# Reading a nanobody interface with fibronectin binding protein A

A glutamate on a helix of fibronectin binding protein A, from Bacillota, is the landmark of this site: in the starting model, a tyrosine, a phenylalanine and an arginine of the nanobody all meet it. Nearby, the target's strands offer hydrophobic side chains and a backbone edge for hydrogen bonding.

The target sequence: MILVGKNNKQNDYLTNKLARNQELWFHVKDLPGSHVVIQSTEPDETSIQEAAMIAAYYSKARLSGSVPVDATLVKNVKKPNGSKPGYVIYDNQTTYFTTPDEDTVLKLREA

The starting nanobody, 122 residues long: QVQLQESGGGLVQAGGSLRLSCAAAGRTNTIAYIGWFRQAPGKEREFVGTMLPVLSRTYYADSVKGRFIISRDNAKNTVYLQMNSLKPEDTAVYYCAATLRFSRRPESYQYWGQGTQVTVSS

Here is the predicted structure of the unmutated complex.
Amino acid sequence: MILVGKNNKQNDYLTNKLARNQELWFHVKDLPGSHVVIQSTEPDETSIQEAAMIAAYYSKARLSGSVPVDATLVKNVKKPNGSKPGYVIYDNQTTYFTTPDEDTVLKLREA
Amino acid sequence: QVQLQESGGGLVQAGGSLRLSCAAAGRTNTIAYIGWFRQAPGKEREFVGTMLPVLSRTYYADSVKGRFIISRDNAKNTVYLQMNSLKPEDTAVYYCAATLRFSRRPESYQYWGQGTQVTVSS
Repeated sequence: MILVGKNNKQNDYLTNKLARNQELWFHVKDLPGSHVVIQSTEPDETSIQEAAMIAAYYSKARLSGSVPVDATLVKNVKKPNGSKPGYVIYDNQTTYFTTPDEDTVLKLREA
Repeated sequence: QVQLQESGGGLVQAGGSLRLSCAAAGRTNTIAYIGWFRQAPGKEREFVGTMLPVLSRTYYADSVKGRFIISRDNAKNTVYLQMNSLKPEDTAVYYCAATLRFSRRPESYQYWGQGTQVTVSS
């Protein structure tokens, strides 16, 4: 199950309340975008590729041909005290390059 | 643009231990899997084990499970292969390899070190 926050309140809830420490978290590098979490501690390779592409699709880089997406464990994602909903800092990320594909995203949303 | 450099090979008696190092340089934060392969003379190169850095998840060939341990030091961009309870059949050139693809298949590995010789005497 891949979960996507569609606004600042959903991103905040997803990342800081719903997601588990050992689950994988995705976000486009250095641009506004959705928080994406895979609800599994043992995601398969296809799920990782799909989550990275989904994060690229729901970001300000949606129309780019090659989008850097950061991935890290939820335990490495922190909300600084007093920050607005959805704002986080993170480390220990791996950066994946992906191309957003609307048709693939729409198929995954229906499933 | 990833460069890999192995070190730590040598001669060791059966039952002994040896630790190999793989120093990674370049765009190392784009590595999906980094791990180890080996090739004995006259044999095909075989998978030993690999690590998925983002999850710190390791995977091993059956022939080395329980004896070999992969670890890493993020500060040094270095991956280690700790080899314990070594057997003569572990004798091979050991290669560090990395891929940017989300696949552990041997053919997906794109970057390779030059290899380091491990010789286990009986």

All structures here are computed, and each outcome comes from comparing predicted interfaces, with nothing measured. Numbering runs sequentially along each chain and follows no antibody scheme.

That glutamate is target E45, contacted by binder Y33 in CDR1 and by F102 and R104 in CDR3. In the binder's CDR2, V54 and L55 rest on target L24, while R57 hydrogen-bonds to the backbone of target T41. Binder N29, in CDR1, pairs backbone to backbone with target T95. Every substitution is made in the nanobody, and each variant is compared with the parent sequence, meaning the best design so far.

1. Would you expect I31T+L52A+V54M to help this binder engage the target? No, it should hinder engagement greatly. In the parent, binder V54 sits against target L24, A71 and T94, while binder I31 and L52 only graze target T94 and I48, respectively. The variant has no reliable bound model. A longer methionine may fit poorly where valine sat, or the smaller side chains at 31 and 52 may support their loops less well.

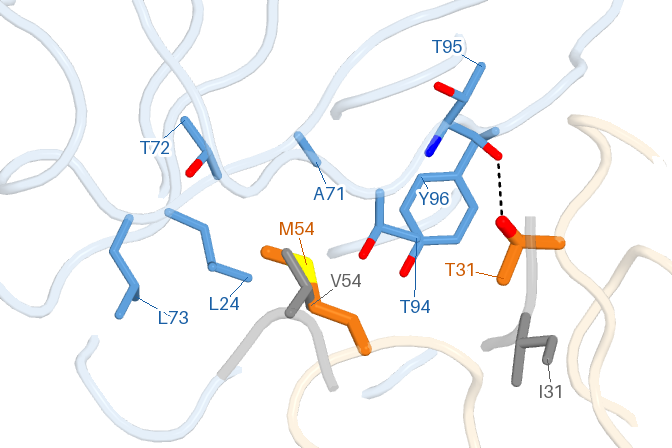
V54M and I31T near target L24, A71 and T94, with old side chains gray, new ones orange and target residues blue. Here and below, any dashes link polar atoms that lie close in one sampled model; the text counts only contacts that most of the models share.

2. Is the A32V variant worth pursuing for binding? Yes, it is predicted to bind better. Alanine at this CDR1 position scarcely reaches target Y96, whereas valine packs against it. Binder T30 also gains contact with target F97, and binder V54 with target Y96. The larger hydrophobic side chain probably fills a gap beside the aromatic ring. A32V joins the parent sequence.

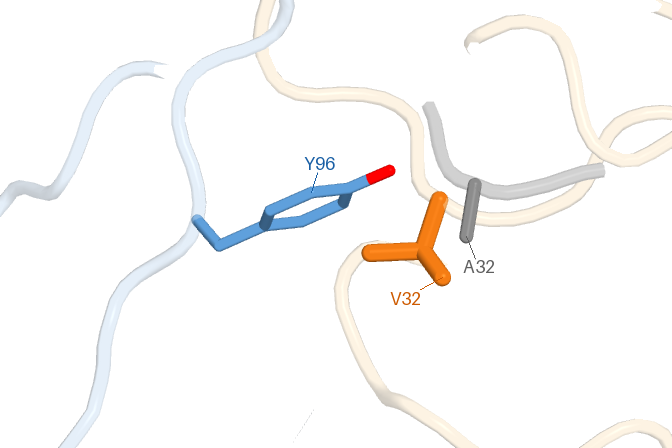
A32V beside target Y96.

3. For binding to the target, is the R57N variant an upgrade or a downgrade? A large predicted downgrade. In the current parent, binder R57 lies along target E42 and hydrogen-bonds to the backbone of target P43. With asparagine, the nanobody cannot be placed with confidence. A short, neutral side chain probably lacks the reach and charge that suit this acidic loop.

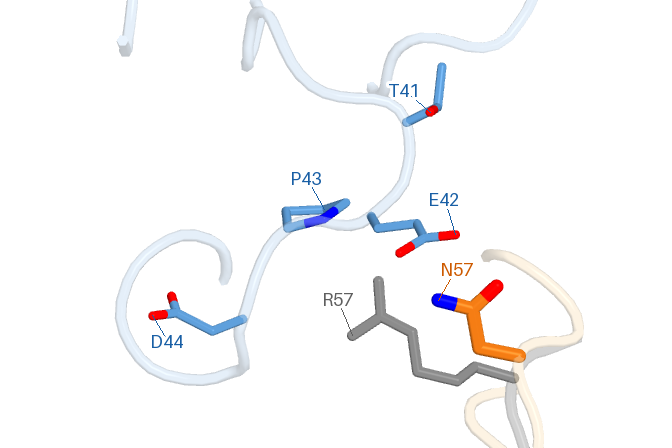
R57N with target T41, E42, P43 and D44.

4. Would you expect V32K to help this binder engage the target? No, it should be a severe hindrance. Lysine replaces the valine that rests on target Y96, and no dependable complex emerges. The likely difficulty is fitting a long, charged side chain into a spot that suits a compact, nonpolar one.

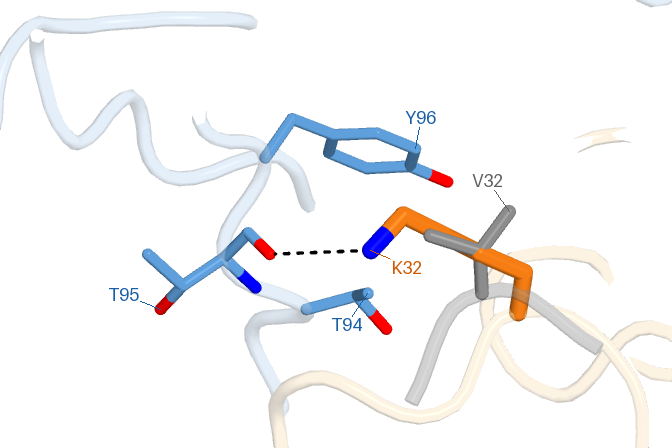
V32K near target T94, T95 and Y96.

5. Is the L52I+R57L variant worth pursuing for binding? No, its predicted binding is far worse. Binder L52 only brushes target I48 and Y96, while binder R57 engages target E42 and P43. The variant's placement is uncertain, but leucine at 57 can supply neither a positive charge nor a side-chain hydrogen bond. That reading agrees with R57N, though L52I may contribute.

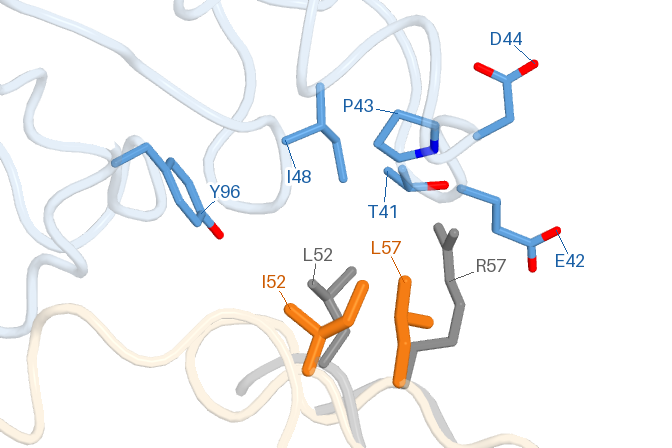
R57L and L52I laid onto the parent's pose, with target E42, P43, I48 and Y96.

6. For binding to the target, is L55I+R57S an upgrade or a downgrade? A downgrade, by prediction. Binder L55 normally nestles against target L24 and P43, close to where binder R57 meets target E42. The variant yields no trustworthy arrangement. Serine again removes length and charge at 57, and isoleucine branches closer to the backbone than leucine, so either change could be responsible.

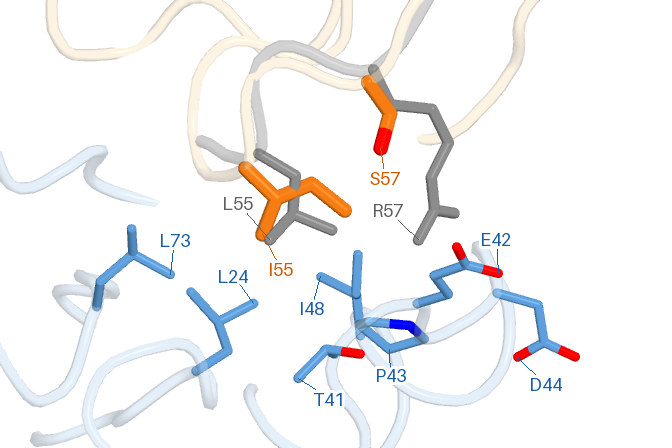
L55I and R57S near target L24, E42 and P43.

7. Would you expect L55M+R57K+F102I to help this binder engage the target? Yes, it should help a great deal. Binder M55 keeps leucine's contacts with target L24 and P43 and extends to T41 and L73. Binder K57 trades arginine's hydrogen bond to target P43 for a salt bridge with E42. Binder I102 holds phenylalanine's place against target I48, Q49 and Y96, adding packing on E45 and a backbone hydrogen bond to Q49. Elsewhere, binder V54 exchanges target Y96 for T72, and the backbone of binder R104 bonds to target E45. Flexible packing, charge pairing and a closer-seated CDR3 may all contribute, but their shares cannot be separated. All three substitutions are carried forward.

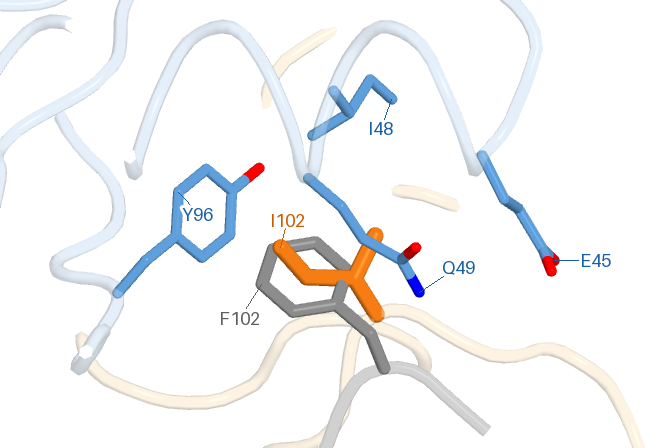
F102I among target E45, I48, Q49 and Y96.

8. Is the N29W variant worth pursuing for binding? No, it is expected to bind much worse. Binder N29 pairs with target T95 through backbone atoms, which tryptophan also has, yet the variant finds no convincing position. That contact alone does not explain the loss; perhaps the bulky ring keeps CDR1 from lying along the strand.

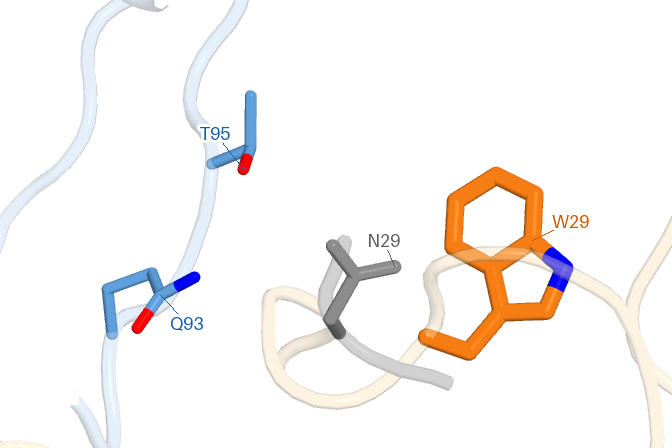
N29W laid onto the parent's pose, near target Q93 and T95.

9. For binding to the target, is S103A an upgrade or a downgrade? A steep computed downgrade. Binder S103 makes only glancing contact with target E45, but removing its hydroxyl leaves the bound arrangement unresolved. The contacts do not account for so large an effect. One possibility is that serine helps shape CDR3 between binder I102 and R104.

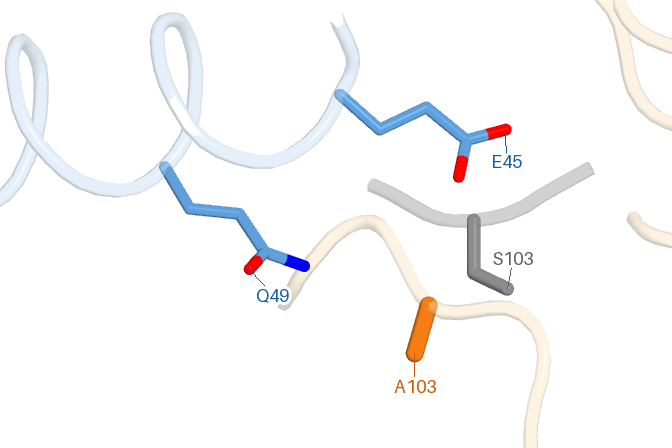
S103A near target E45 and Q49.

10. Would you expect Y33I+V54I+R104P to help this binder engage the target? No, it should hinder engagement badly. In the parent, binder Y33 hydrogen-bonds to target E45, and binder R104 holds the same glutamate through a salt bridge and a backbone hydrogen bond. No reliable pose remains, plausibly because isoleucine has no hydroxyl and proline has neither a charge nor a backbone NH. V54I also adds bulk beside target L24, A71, T72 and T94, with an effect that is not isolated.

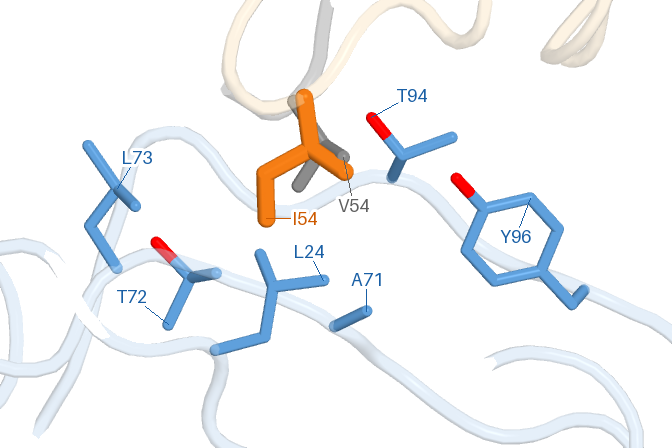
V54I with target L24, A71, T72 and T94.

11. Is the I102K+S103G variant worth pursuing for binding? No, modelled binding is far weaker. Lysine puts a charge where binder I102 lies against target E45, I48, Q49 and Y96, and glycine removes the serine side chain that skims target E45. The resulting complex is uncertain. Despite the nearby glutamate, this patch may need a nonpolar partner, and glycine may also loosen CDR3.

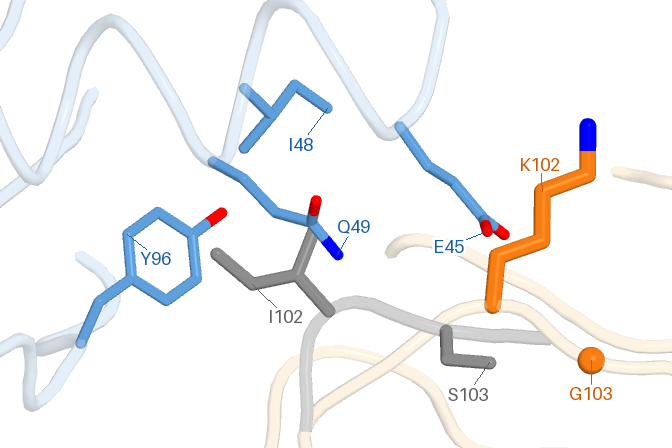
I102K and S103G laid onto the parent's pose, with target E45, I48, Q49 and Y96.

12. For binding to the target, is T30I+P53T an upgrade or a downgrade? A predicted upgrade. In this parent, binder T30 lightly touches target T94, T95 and F97, whereas isoleucine settles against F97. Binder P53, in CDR2, has no steady partner, but threonine there hydrogen-bonds to target T94. Each seems a sensible match, hydrophobic with aromatic and polar with polar, though neither is tested alone. Both enter the parent sequence.

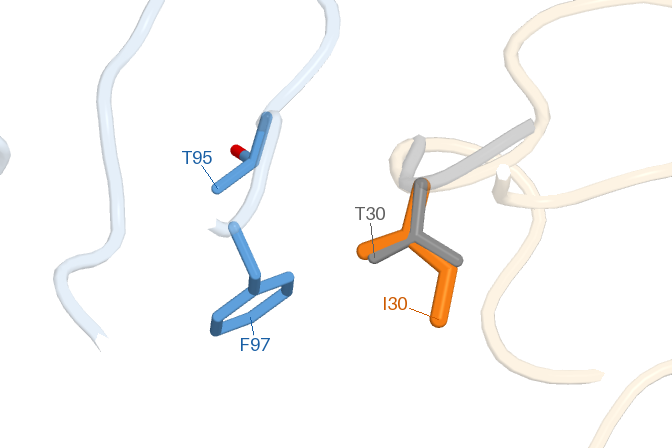
T30I beside target T95 and F97.

13. Would you expect M55T+I102F to help this binder engage the target? No, it should set engagement far back. Binder T55 keeps target L24 but loses methionine's contacts with P43 and L73. Binder F102 retains target I48, Q49 and Y96, without the packing on E45 or the backbone bond to Q49. Hydrogen bonds from the backbone of binder R104 to target E45, and from framework K76 to target N92, also disappear. Threonine seems too short, and phenylalanine may prop CDR3 away from the helix.

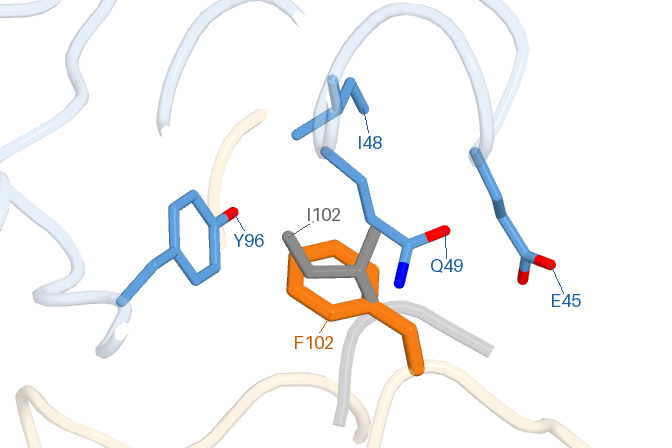
I102F among target E45, I48, Q49 and Y96.

14. Is the R27P variant worth pursuing for binding? Not for binding; the prediction is about unchanged. Binder R27, in CDR1, only just reaches target F97, and proline makes no consistent contact. This position appears peripheral, with little to lose, and the parent sequence keeps its arginine.

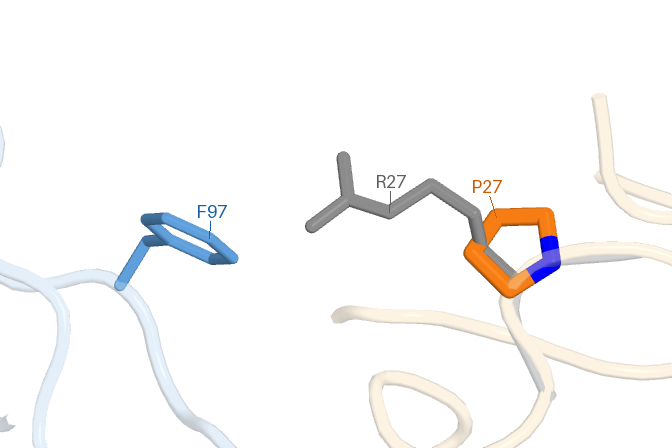
R27P near target F97.

15. For binding to the target, is V54L an upgrade or a downgrade? A major predicted downgrade. Leucine preserves valine's contacts with target L24, A71 and T72 but swaps T94 for Y96. Its CDR2 neighbors suffer: T53 loses its hydrogen bond to target T94, M55 its contact with target L73, and K57 its salt bridge with target E42. Leucine's shape apparently shifts the loop, even though the chemistry is conserved.

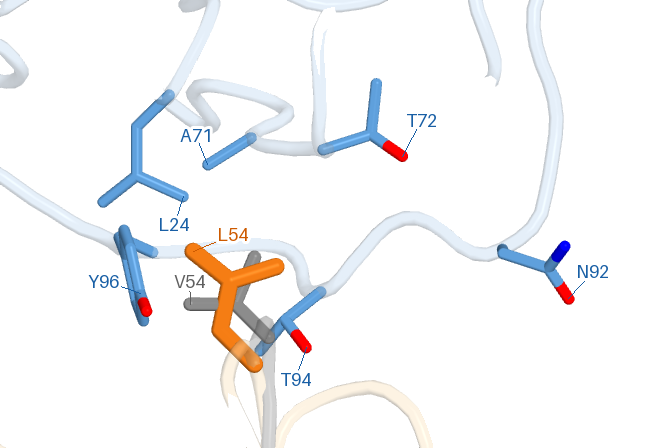
V54L with target L24, A71, T72, T94 and Y96.

16. Would you expect N29R+I31V+Y33H to help this binder engage the target? No, engagement should be far poorer. In the parent, binder N29 pairs with target T95, binder I31 grazes target T94, and binder Y33 both packs against and hydrogen-bonds to target E45. The variant has no well-defined binding mode. Histidine may be too short to replace tyrosine, or arginine may crowd the strand edge, but the cause stays open.

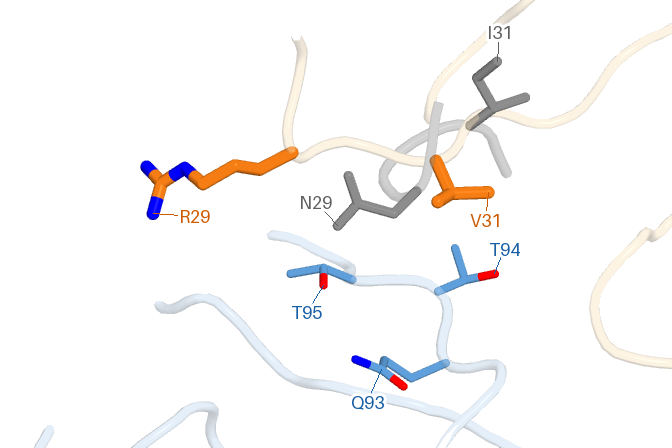
N29R and I31V laid onto the parent's pose, near target Q93, T94 and T95.

17. Is the I30H+M55W variant worth pursuing for binding? No, it is predicted to bind far worse. Binder I30 normally leans on target F97, and binder M55 fits among target L24, P43 and L73. With both replaced, the model cannot settle on a complex. Histidine is more polar than isoleucine, and rigid tryptophan may overfill a space that methionine can bend into.

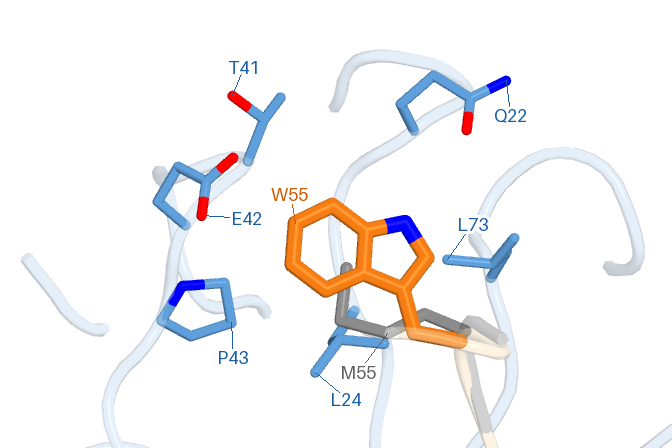
M55W near target L24, P43 and L73.

18. For binding to the target, is R27M+N29H+M55I an upgrade or a downgrade? A computed downgrade. Binder M27 gives up a marginal contact with target F97, while binder H29 preserves the backbone pairing with target T95. Binder I55 keeps target L24 but loses P43 and L73, and binder K76 no longer bonds to target N92. Reduced packing at 55 is a plausible cause, echoing M55T, although neither substitution is tested alone.

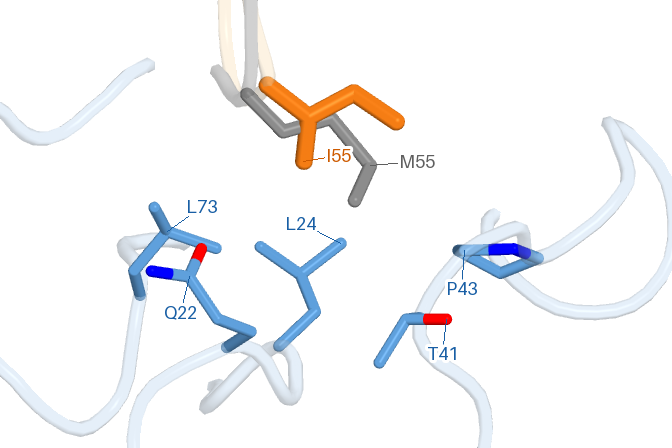
M55I near target L24, P43 and L73.

19. Would you expect V54F to help this binder engage the target? No, predicted engagement seems about the same. Phenylalanine keeps target L24, A71 and T94 and reaches I48 in place of T72. Meanwhile, binder V32 loses its packing on target Y96, and binder K76 its bond to target N92. Gains and losses may cancel, and the contrast with V54L suggests that shape matters more than size here. The parent sequence retains valine.

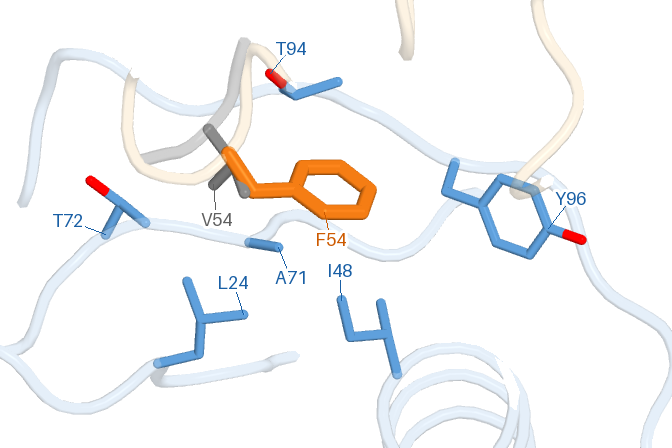
V54F with target L24, I48, A71 and T94.

The best design overall is variant 12, which carries T30I+A32V+P53T+L55M+R57K+F102I relative to the start. It is predicted to bind far better than the starting nanobody, and its interface is modelled with confidence.

Its sequence: QVQLQESGGGLVQAGGSLRLSCAAAGRTNIIVYIGWFRQAPGKEREFVGTMLTVMSKTYYADSVKGRFIISRDNAKNTVYLQMNSLKPEDTAVYYCAATLRISRRPESYQYWGQGTQVTVSS

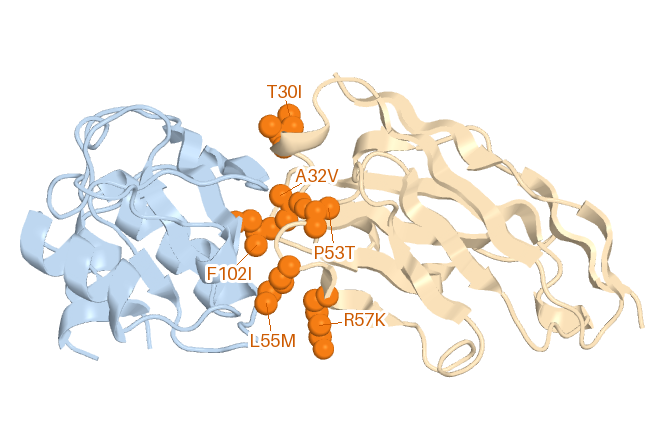
The whole final complex, with the target pale blue, the binder pale orange and side chains that differ from the start as orange spheres.

Along the target's helix, the predictions favor polar partners for E45: binder Y33 for a hydrogen bond, and R104 for a salt bridge and a backbone bond. They favor a compact hydrophobic side chain at binder 102, with isoleucine meeting target I48, Q49 and Y96, and serine kept at binder 103. The target's loop around E42 appears to want a long, positive side chain at binder 57, either lysine or arginine.

Across the strands, they favor fitted hydrophobic packing: binder I30 on target F97, binder V32 on target Y96, binder V54 on target L24 and A71, and binder M55 spanning target L24, P43 and L73. Hydrogen bonds from binder N29, T53 and K76 to target T95, T94 and N92, respectively, complete the interface. Of the retained substitutions, only A32V shows its predicted benefit in isolation.

The predictions argue against tryptophan at binder 29, lysine at 32, asparagine at 57, alanine at 103 and leucine at 54, although phenylalanine is tolerated there. On the less direct evidence of combined substitutions, they also discourage shortening or greatly enlarging binder M55, placing a charge at binder 102, and removing the partners of target E45.